# Editing a nanobody against an archaeal DUF424 protein

The target is a DUF424 family protein from Archaea. Its site consists mostly of strands and loops, with a small helical patch, and mixes hydrophobic side chains with polar and charged ones.

Target sequence: MYVKIHPSGEKEVVAICDEVLIGKKLTQGELELNISESFYKGDKKSVEEVKEIMLASKNLNLVGEETIALAINLKILDKENIIEVCGVEHAQLFSN

The binder is a 112-residue nanobody, which starts as: EVQLVESGGGLVQAGGSLRLSCVASGIILSKVVMAWYRQPPGNERDWVATIHKDKIDYADSVKGRFTVSRDNAKNTLYLQMNSLEPEDTATYYCWDQFSQIWGQGTLVTVSS

A model of the two together, with the target as the first chain:
Amino acid sequence: MYVKIHPSGEKEVVAICDEVLIGKKLTQGELELNISESFYKGDKKSVEEVKEIMLASKNLNLVGEETIALAINLKILDKENIIEVCGVEHAQLFSN
Amino acid sequence: EVQLVESGGGLVQAGGSLRLSCVASGIILSKVVMAWYRQPPGNERDWVATIHKDKIDYADSVKGRFTVSRDNAKNTLYLQMNSLEPEDTATYYCWDQFSQIWGQGTLVTVSS
Repeated sequence: MYVKIHPSGEKEVVAICDEVLIGKKLTQGELELNISESFYKGDKKSVEEVKEIMLASKNLNLVGEETIALAINLKILDKENIIEVCGVEHAQLFSN
Repeated sequence: EVQLVESGGGLVQAGGSLRLSCVASGIILSKVVMAWYRQPPGNERDWVATIHKDKIDYADSVKGRFTVSRDNAKNTLYLQMNSLEPEDTATYYCWDQFSQIWGQGTLVTVSS
């Protein structure tokens, strides 16, 4: 999985994406999901590294079946926050 | 085609307030992740706030002074900026995280 950290002061937006999805631009109805390299193509991380990042982060942007399944297994993702575009899952998490 | 149009920027004295608007077309704002960013002169774009559904997160530098809201009937995102300081001087952009589309930006200048 790719992990890209977008810092803003002491906070950060963490984008996590299945590797095979990088560069895809998907359109379904009024939704356009652009899995851009600039936002999503960060460092490759192991599943264990990604678990640690997910549990430590307060603002997560997640794309892909593998990434979403991991967040569900950690019990940090509410299924109502999953949006699907052309079979690709996206979720945005805010933890306090 | 996704289009985002920001407005409401201008010159304001320190301690003042402004409300920025981002009118969207080609998307429904309540269905996507929207964000405000700002670019101070000569610097990189900084994240300001993110909204998804009814949840909002703010950068620490603006928390308590800035408020994001959305008018679904007008498909418009707002940024209410209070207690403005000279370091808030920047071009402010709204951003659709899903489509990765940026607005053209609106300039906010805060004078001392």

Every structure and binding outcome here comes from prediction, with nothing measured in an assay. Residues are numbered sequentially along each chain, not by an antibody scheme. Each design makes one edit to the baseline, the best binder so far, and is compared with it.

## Tyr58→Trp

The binder's Tyr58, in CDR2, makes a backbone hydrogen bond to the target's Lys11. Is Tyr58→Trp predicted to strengthen or weaken binding?

Neither; predicted binding stays about the same. Trp58 has no steady contact, and the binder's Trp47 loses a backbone hydrogen bond to the target's Ser8. Neither bond seems essential.

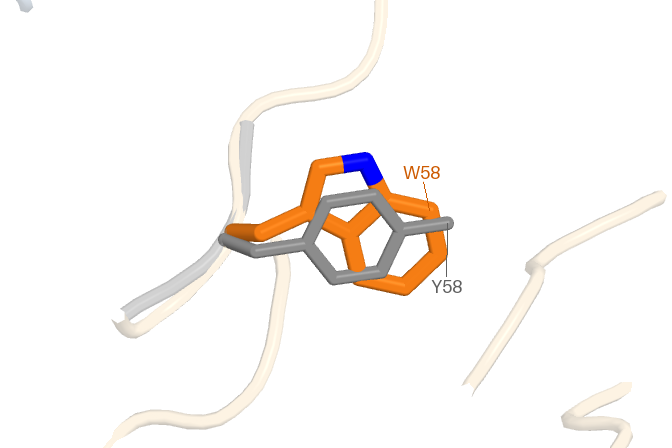
Tyr58→Trp, with the old side chain gray and the new one orange; target residues, blue in these close-ups, are too distant to appear here. Each close-up shows one of several predicted models, with close polar atoms joined by dashes; the text follows the consensus of the predictions, so the two can differ.

## Gln97→Asn

In CDR3, Gln97 rests against the target's Phe39 and hydrogen-bonds to its Tyr40, Asn61 and His90. Is Gln97→Asn expected to increase affinity?

No; a decrease is expected, and the model cannot place the binder reliably. Asparagine keeps the amide but is one carbon shorter, so it may fall short of these partners.

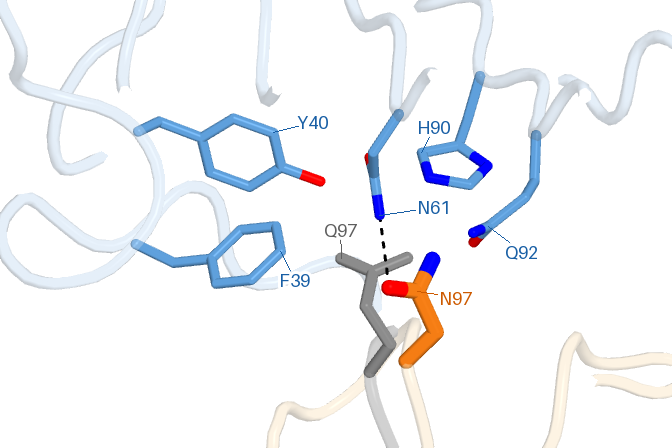
Gln97→Asn with the target's Phe39, Tyr40, Asn61, His90 and Gln92.

## Leu29→Ile

Leu29, in CDR1, has no steady contact with the target. True or false: Leu29→Ile would favor binding.

False; predicted binding is essentially unaffected. Ile29 also stays off the interface, which probably explains the tolerance.

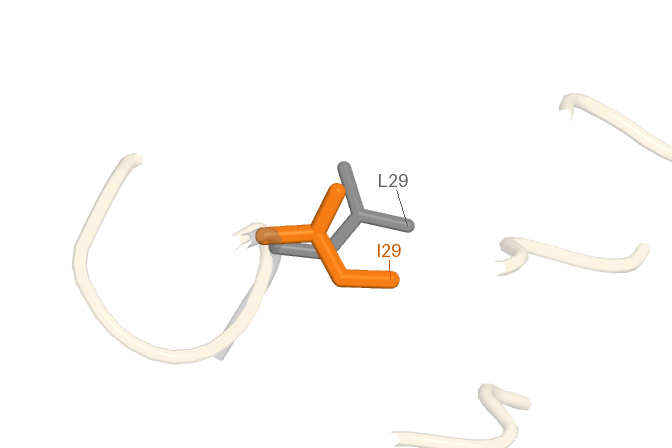
Leu29→Ile, with no target residue near enough to draw.

## Ser99→Leu

Ser99, in CDR3, lies against the target's Glu32, and their backbones share a hydrogen bond. Should we worry about binding with Ser99→Leu?

Yes, it is predicted to worsen sharply, and no reliable pose emerges. A larger side chain may be hard to fit where the two backbones meet.

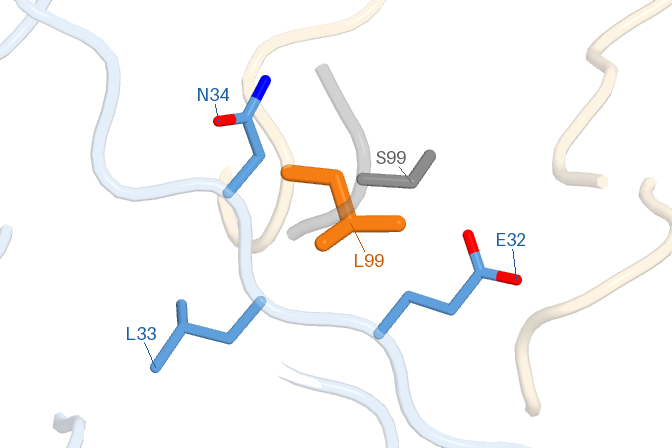
Ser99→Leu with the target's Glu32, Leu33 and Asn34.

## Phe98→Tyr

CDR3's Phe98 nestles against the target's Leu31, Ile83 and His90, with a backbone-to-backbone hydrogen bond to Asn34. Is Phe98→Tyr predicted to strengthen or weaken binding?

It is predicted to weaken it greatly, leaving the binder's placement uncertain. The added hydroxyl may crowd this largely hydrophobic patch or be buried without a partner.

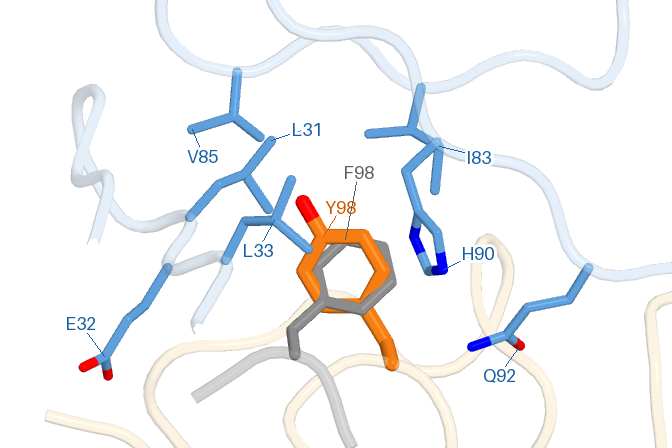
Phe98→Tyr among target residues including Leu31, Leu33, Ile83 and His90.

## Ser99→Lys

The baseline's Ser99 sits against the target's acidic Glu32. Is Ser99→Lys expected to increase affinity?

No; a large decrease is expected, with no dependable pose. Lysine could in principle pair with glutamate, but its size seems to matter more than its charge.

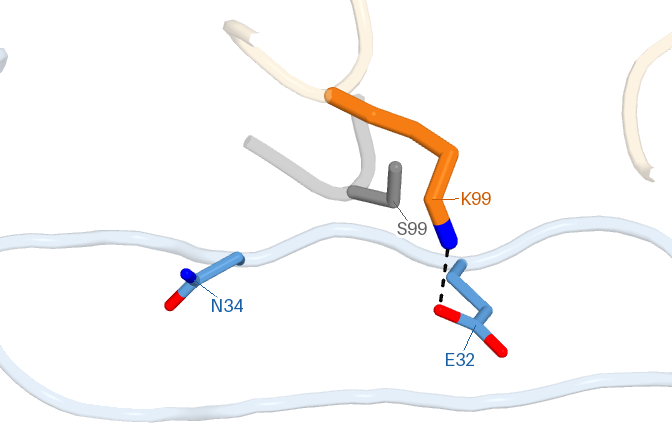
Ser99→Lys with the target's Glu32 and Asn34.

## Ile51→Leu

Ile51 belongs to CDR2 and makes no lasting target contact. True or false: Ile51→Leu would favor binding.

False; predicted binding hardly changes. Leu51 makes no contact either. The binder's Lys63 is no longer close to the like-charged target Lys11, but that brings no evident benefit.

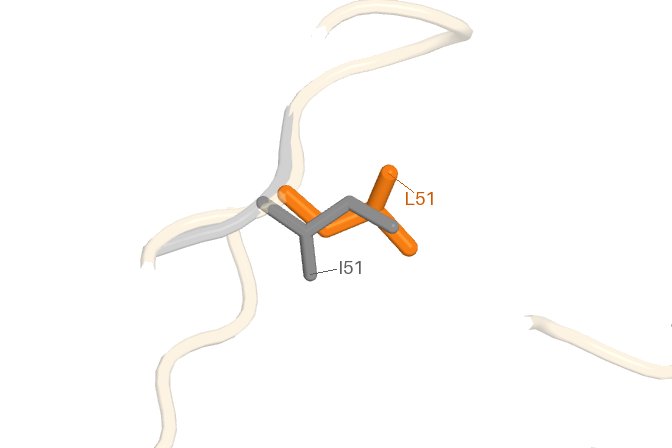
Ile51→Leu, with no target residue within drawing range.

## Ser99→Phe

The binder's Ser99 pairs its backbone with that of the target's Glu32. Is Ser99→Phe cause for concern?

Yes, binding is predicted to be far worse, and the model finds no convincing arrangement. The ring fails as leucine and lysine do, suggesting that bulk is the shared problem.

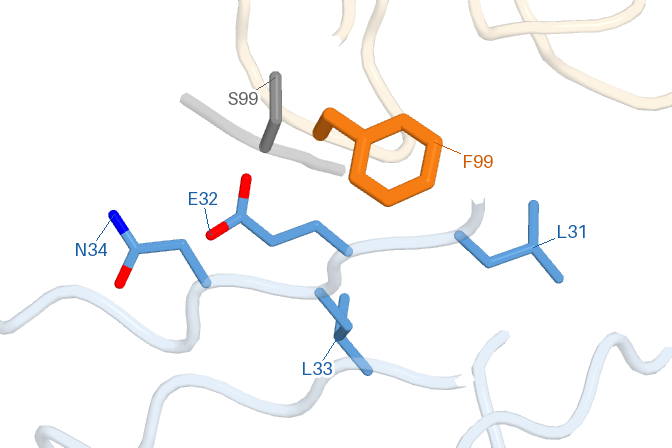
Ser99→Phe with the target's Leu31, Glu32, Leu33 and Asn34.

## Gln100→Ala

Gln100, in CDR3, touches the target's Asn34, Ser36 and Phe39 and hydrogen-bonds to Ser36. Is Gln100→Ala predicted to strengthen or weaken binding?

It is predicted to weaken it severely, with no trustworthy pose. A methyl group cannot hydrogen-bond and probably covers too little of this surface.

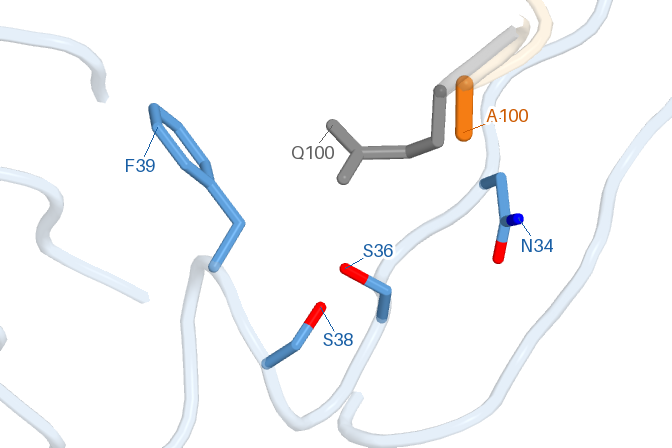
Gln100→Ala, laid onto the earlier design's pose, with the target's Asn34, Ser36, Ser38 and Phe39.

## Lys55→Ile

Lys55, in CDR2, leans on the target's Phe94. Is Lys55→Ile expected to increase affinity?

Yes, an increase is expected, and this design becomes the baseline. Ile55 touches both Phe94 and the target's Asn96. A branched hydrocarbon probably suits the aromatic ring better than a flexible, charged chain does.

The pose also shifts, so the gain may not be purely local. The binder's Val33 gains a backbone hydrogen bond to the target's Gln92, Trp47 reaches Glu10, and Lys53 trades its hydrogen bond with the Glu80 backbone for one with Asn81. The binder's Ile28 and Asp57 leave Glu30 and Phe94, respectively.

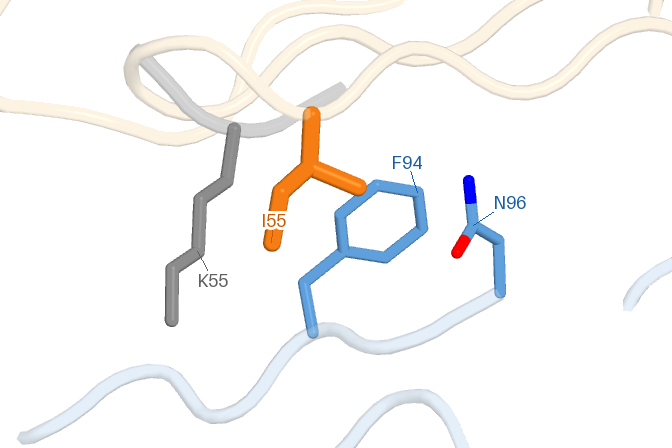
Lys55→Ile with the target's Phe94 and Asn96.

## Phe98→Leu

In the new baseline, Phe98 contacts the target's Leu33, Ile83 and His90. True or false: Phe98→Leu would favor binding.

False; it is predicted to disfavor it. Leu98 keeps those neighbors and adds a backbone hydrogen bond to the target's Asn34, but the pose moves, and the binder's Val33, Trp47 and Lys53 lose their recently gained contacts. Leucine may fill the patch less well than a flat ring. Together with the tyrosine result, this suggests a close fit to phenylalanine.

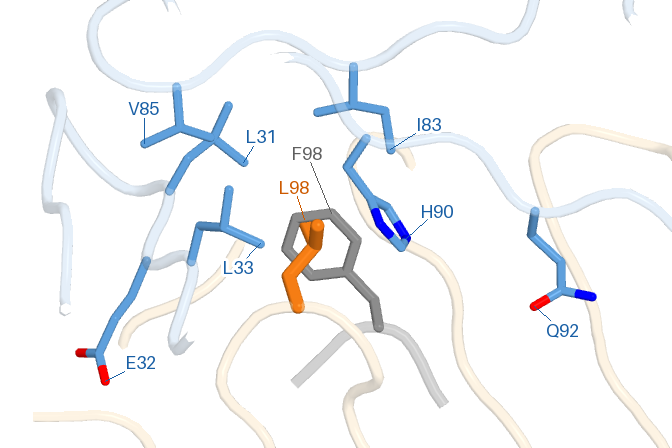
Phe98→Leu among target residues including Leu33, Ile83, Val85 and His90.

## Ser99→Arg

The binder's Ser99 now only grazes the target's Glu32. Should we worry about binding with Ser99→Arg?

Yes, it is predicted to worsen greatly. Arg99 lies against Glu32 and hydrogen-bonds to its backbone, while the binder's Tyr37 gains contact with the target's Ser8. These contacts do not explain the loss, though it fits the pattern that every larger residue tried here does badly.

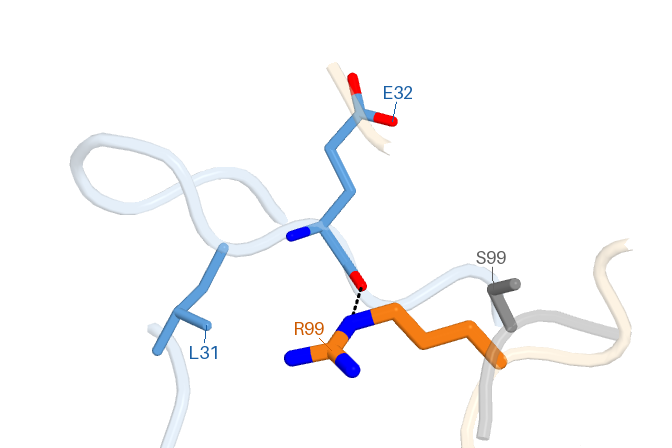
Ser99→Arg with the target's Leu31 and Glu32.

## Gln100→Asp

In this baseline, Gln100 rests on the target's Phe39. Is Gln100→Asp predicted to strengthen or weaken binding?

It is predicted to weaken it. Asp100 touches the target's Asn34 and hydrogen-bonds to Ser36 but leaves Phe39. The pose shifts, taking the binder's His52 off Phe94 and costing Val33 its hydrogen bond to Gln92. Both alanine and aspartate are shorter than glutamine, so reach to Phe39 may be what counts.

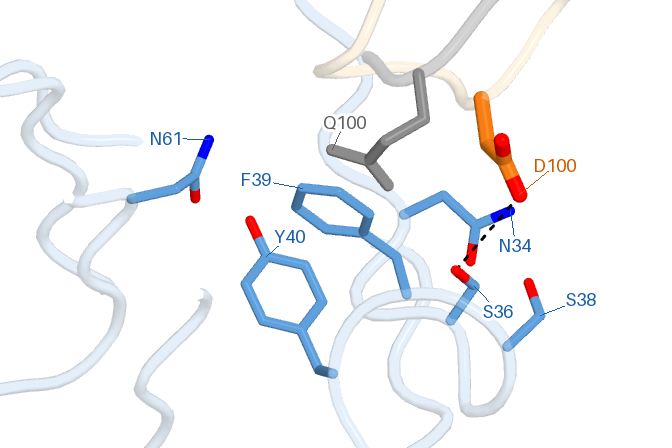
Gln100→Asp among target residues including Asn34, Ser36 and Phe39.

## His52→Tyr

His52, in CDR2, sits against the target's Phe94. Is His52→Tyr expected to increase affinity?

Yes, an increase is expected, so the baseline now carries Lys55→Ile + His52→Tyr. Tyr52 keeps the Phe94 contact, and the framework's Tyr37 settles against the target's Ser8. The larger ring plausibly covers Phe94 better.

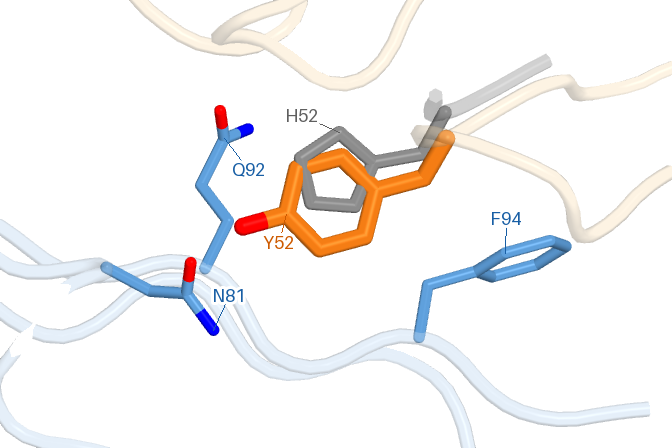
His52→Tyr with the target's Asn81, Gln92 and Phe94.

## Val33→Ser

CDR1's Val33 presses against the target's Gln92 and makes a backbone hydrogen bond to it. True or false: Val33→Ser would favor binding.

False; it is predicted to disfavor it strongly. Ser33 keeps the hydrogen bond but loses the packing, and the binder's Tyr37 loses its hydrogen bond to the target's Ser8. New backbone hydrogen bonds to the target's Glu32 and Ser8 do not compensate, suggesting that valine's nonpolar bulk matters.

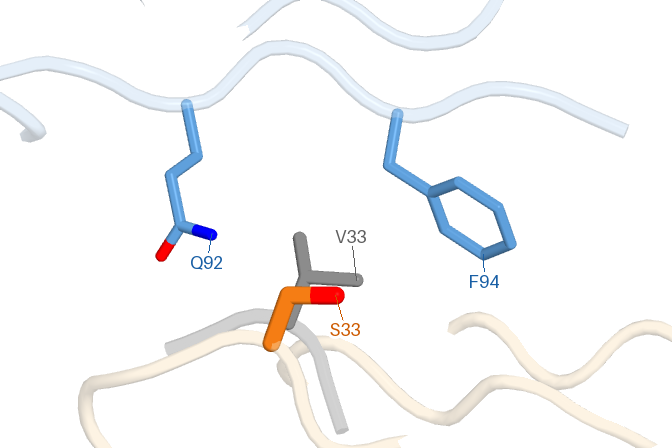
Val33→Ser with the target's Gln92 and Phe94.

## Ile55→Lys

The binder's Ile55 touches the target's Phe94 and Asn96. With Tyr52 in place, is restoring the original residue through Ile55→Lys cause for concern?

Yes, binding is predicted to worsen. Lys55 still touches Phe94 and hydrogen-bonds to its backbone, but loses Asn96. Elsewhere, the binder's Tyr37 loses its hydrogen bond to Ser8, and Phe98 leaves Leu33. Isoleucine wins beside either His52 or Tyr52, supporting a preference for hydrophobic packing here.

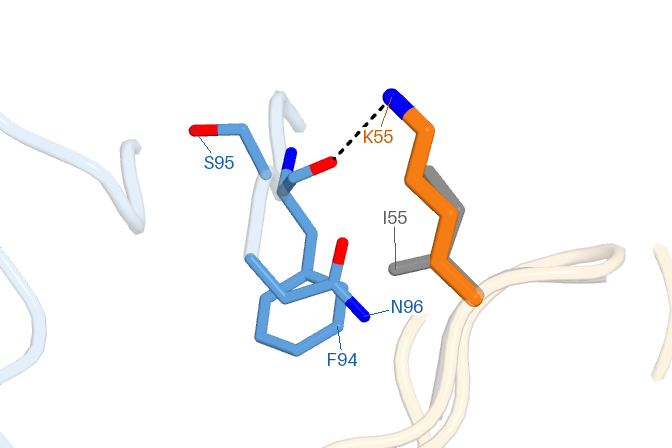
Ile55→Lys with the target's Phe94, Ser95 and Asn96.

## Ile56→Val

Ile56, in CDR2, makes a backbone hydrogen bond to the target's Asn96. Is Ile56→Val predicted to strengthen or weaken binding?

Neither; predicted binding stays about level. Val56 keeps the bond, which presumably depends little on the side chain.

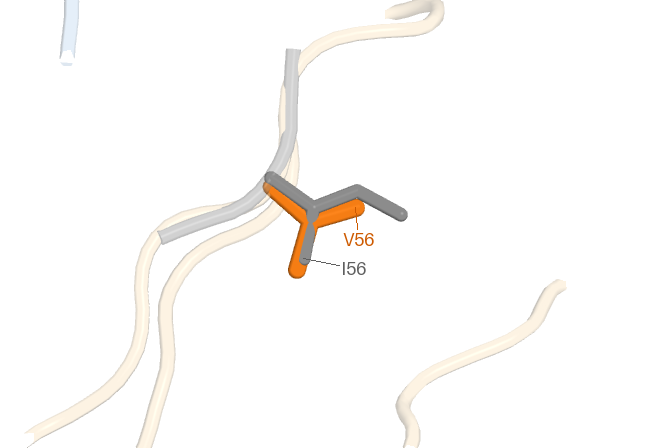
Ile56→Val, with no target residue close enough to show.

## Tyr58→Arg

The binder's Tyr58 now just brushes the target's Glu10. Is Tyr58→Arg expected to increase affinity?

No; no real change is expected. Arg58 finds no steady partner despite the nearby acid, although the binder's Asp57 regains contact with the target's Phe94. As with tryptophan, the side chain seems to contribute little.

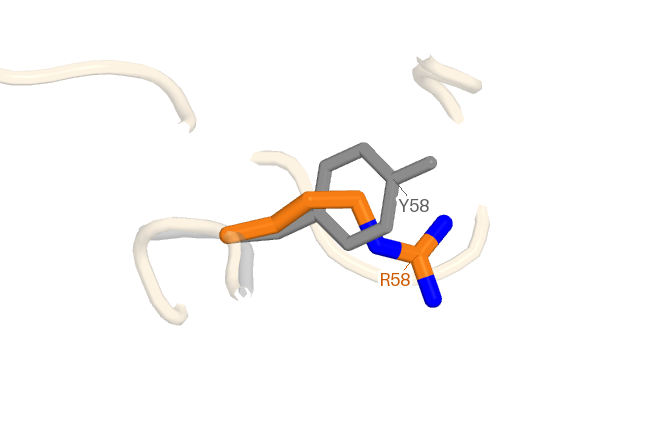
Tyr58→Arg, with no target residue near enough to appear.

## Asp57→Glu

CDR2's Asp57 forms a salt bridge with the target's Lys11 and touches Asn96. True or false: Asp57→Glu would favor binding.

False; it is predicted to disfavor it heavily. Glu57 keeps the salt bridge but lies against Phe94 instead of Asn96. The binder's Ile56 loses its hydrogen bond to Asn96, and Tyr37 loses contact with Ser8. The extra carbon may preserve the charge pair at the expense of the surrounding fit.

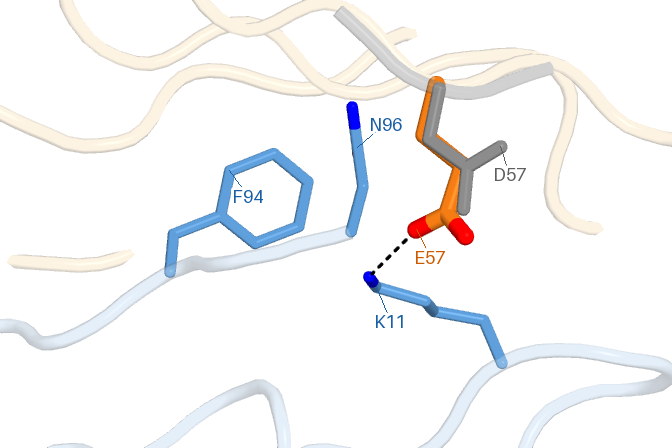
Asp57→Glu with the target's Lys11, Phe94 and Asn96.

## What this target wants from a binder

The best design overall is Lys55→Ile + His52→Tyr. It is predicted to bind far better than the starting nanobody, though confidence in its modelled interface is only moderate.

Its sequence is: EVQLVESGGGLVQAGGSLRLSCVASGIILSKVVMAWYRQPPGNERDWVATIYKDIIDYADSVKGRFTVSRDNAKNTLYLQMNSLEPEDTATYYCWDQFSQIWGQGTLVTVSS

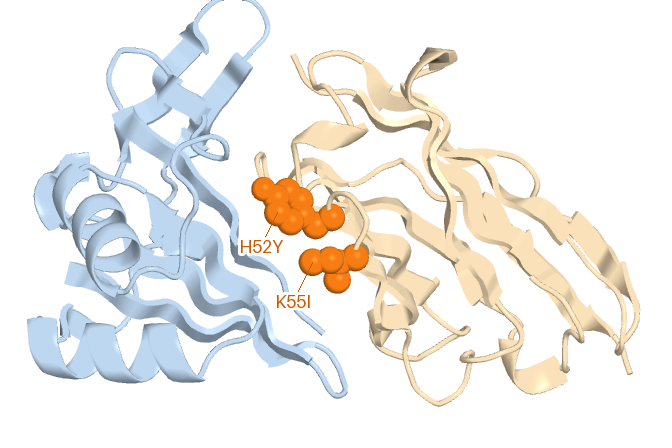
The whole final complex, with the target pale blue, the binder pale orange and the side chains that differ from the start as orange spheres.

The predictions favor aromatic and hydrophobic cover for the target's Phe94, supplied by the binder's Tyr52 and Ile55. They also favor a short acid at binder position 57 to pair with the target's Lys11, and valine at 33 against its Gln92.

In CDR3, they favor the starting residues. Gln97 offers a long amide, which in the final model touches the target's Val13 and hydrogen-bonds to Asn59. Phe98 fits against the target's Leu33, Ile83 and His90, Ser99 stays small, and Gln100 reaches its Phe39. The binder's Tyr37, Trp47, Thr50, Lys53, Asp60 and Trp95 also make contact but are untested, while positions 29, 51, 56 and 58 tolerate the edits tried.

The predictions argue against bulk at binder position 99, shorter side chains at 97 and 100, tyrosine or leucine at 98, serine at 33, lysine at 55 and a longer acid at 57. Across this interface, size and fit appear to matter more than an added hydrogen bond or a complementary charge.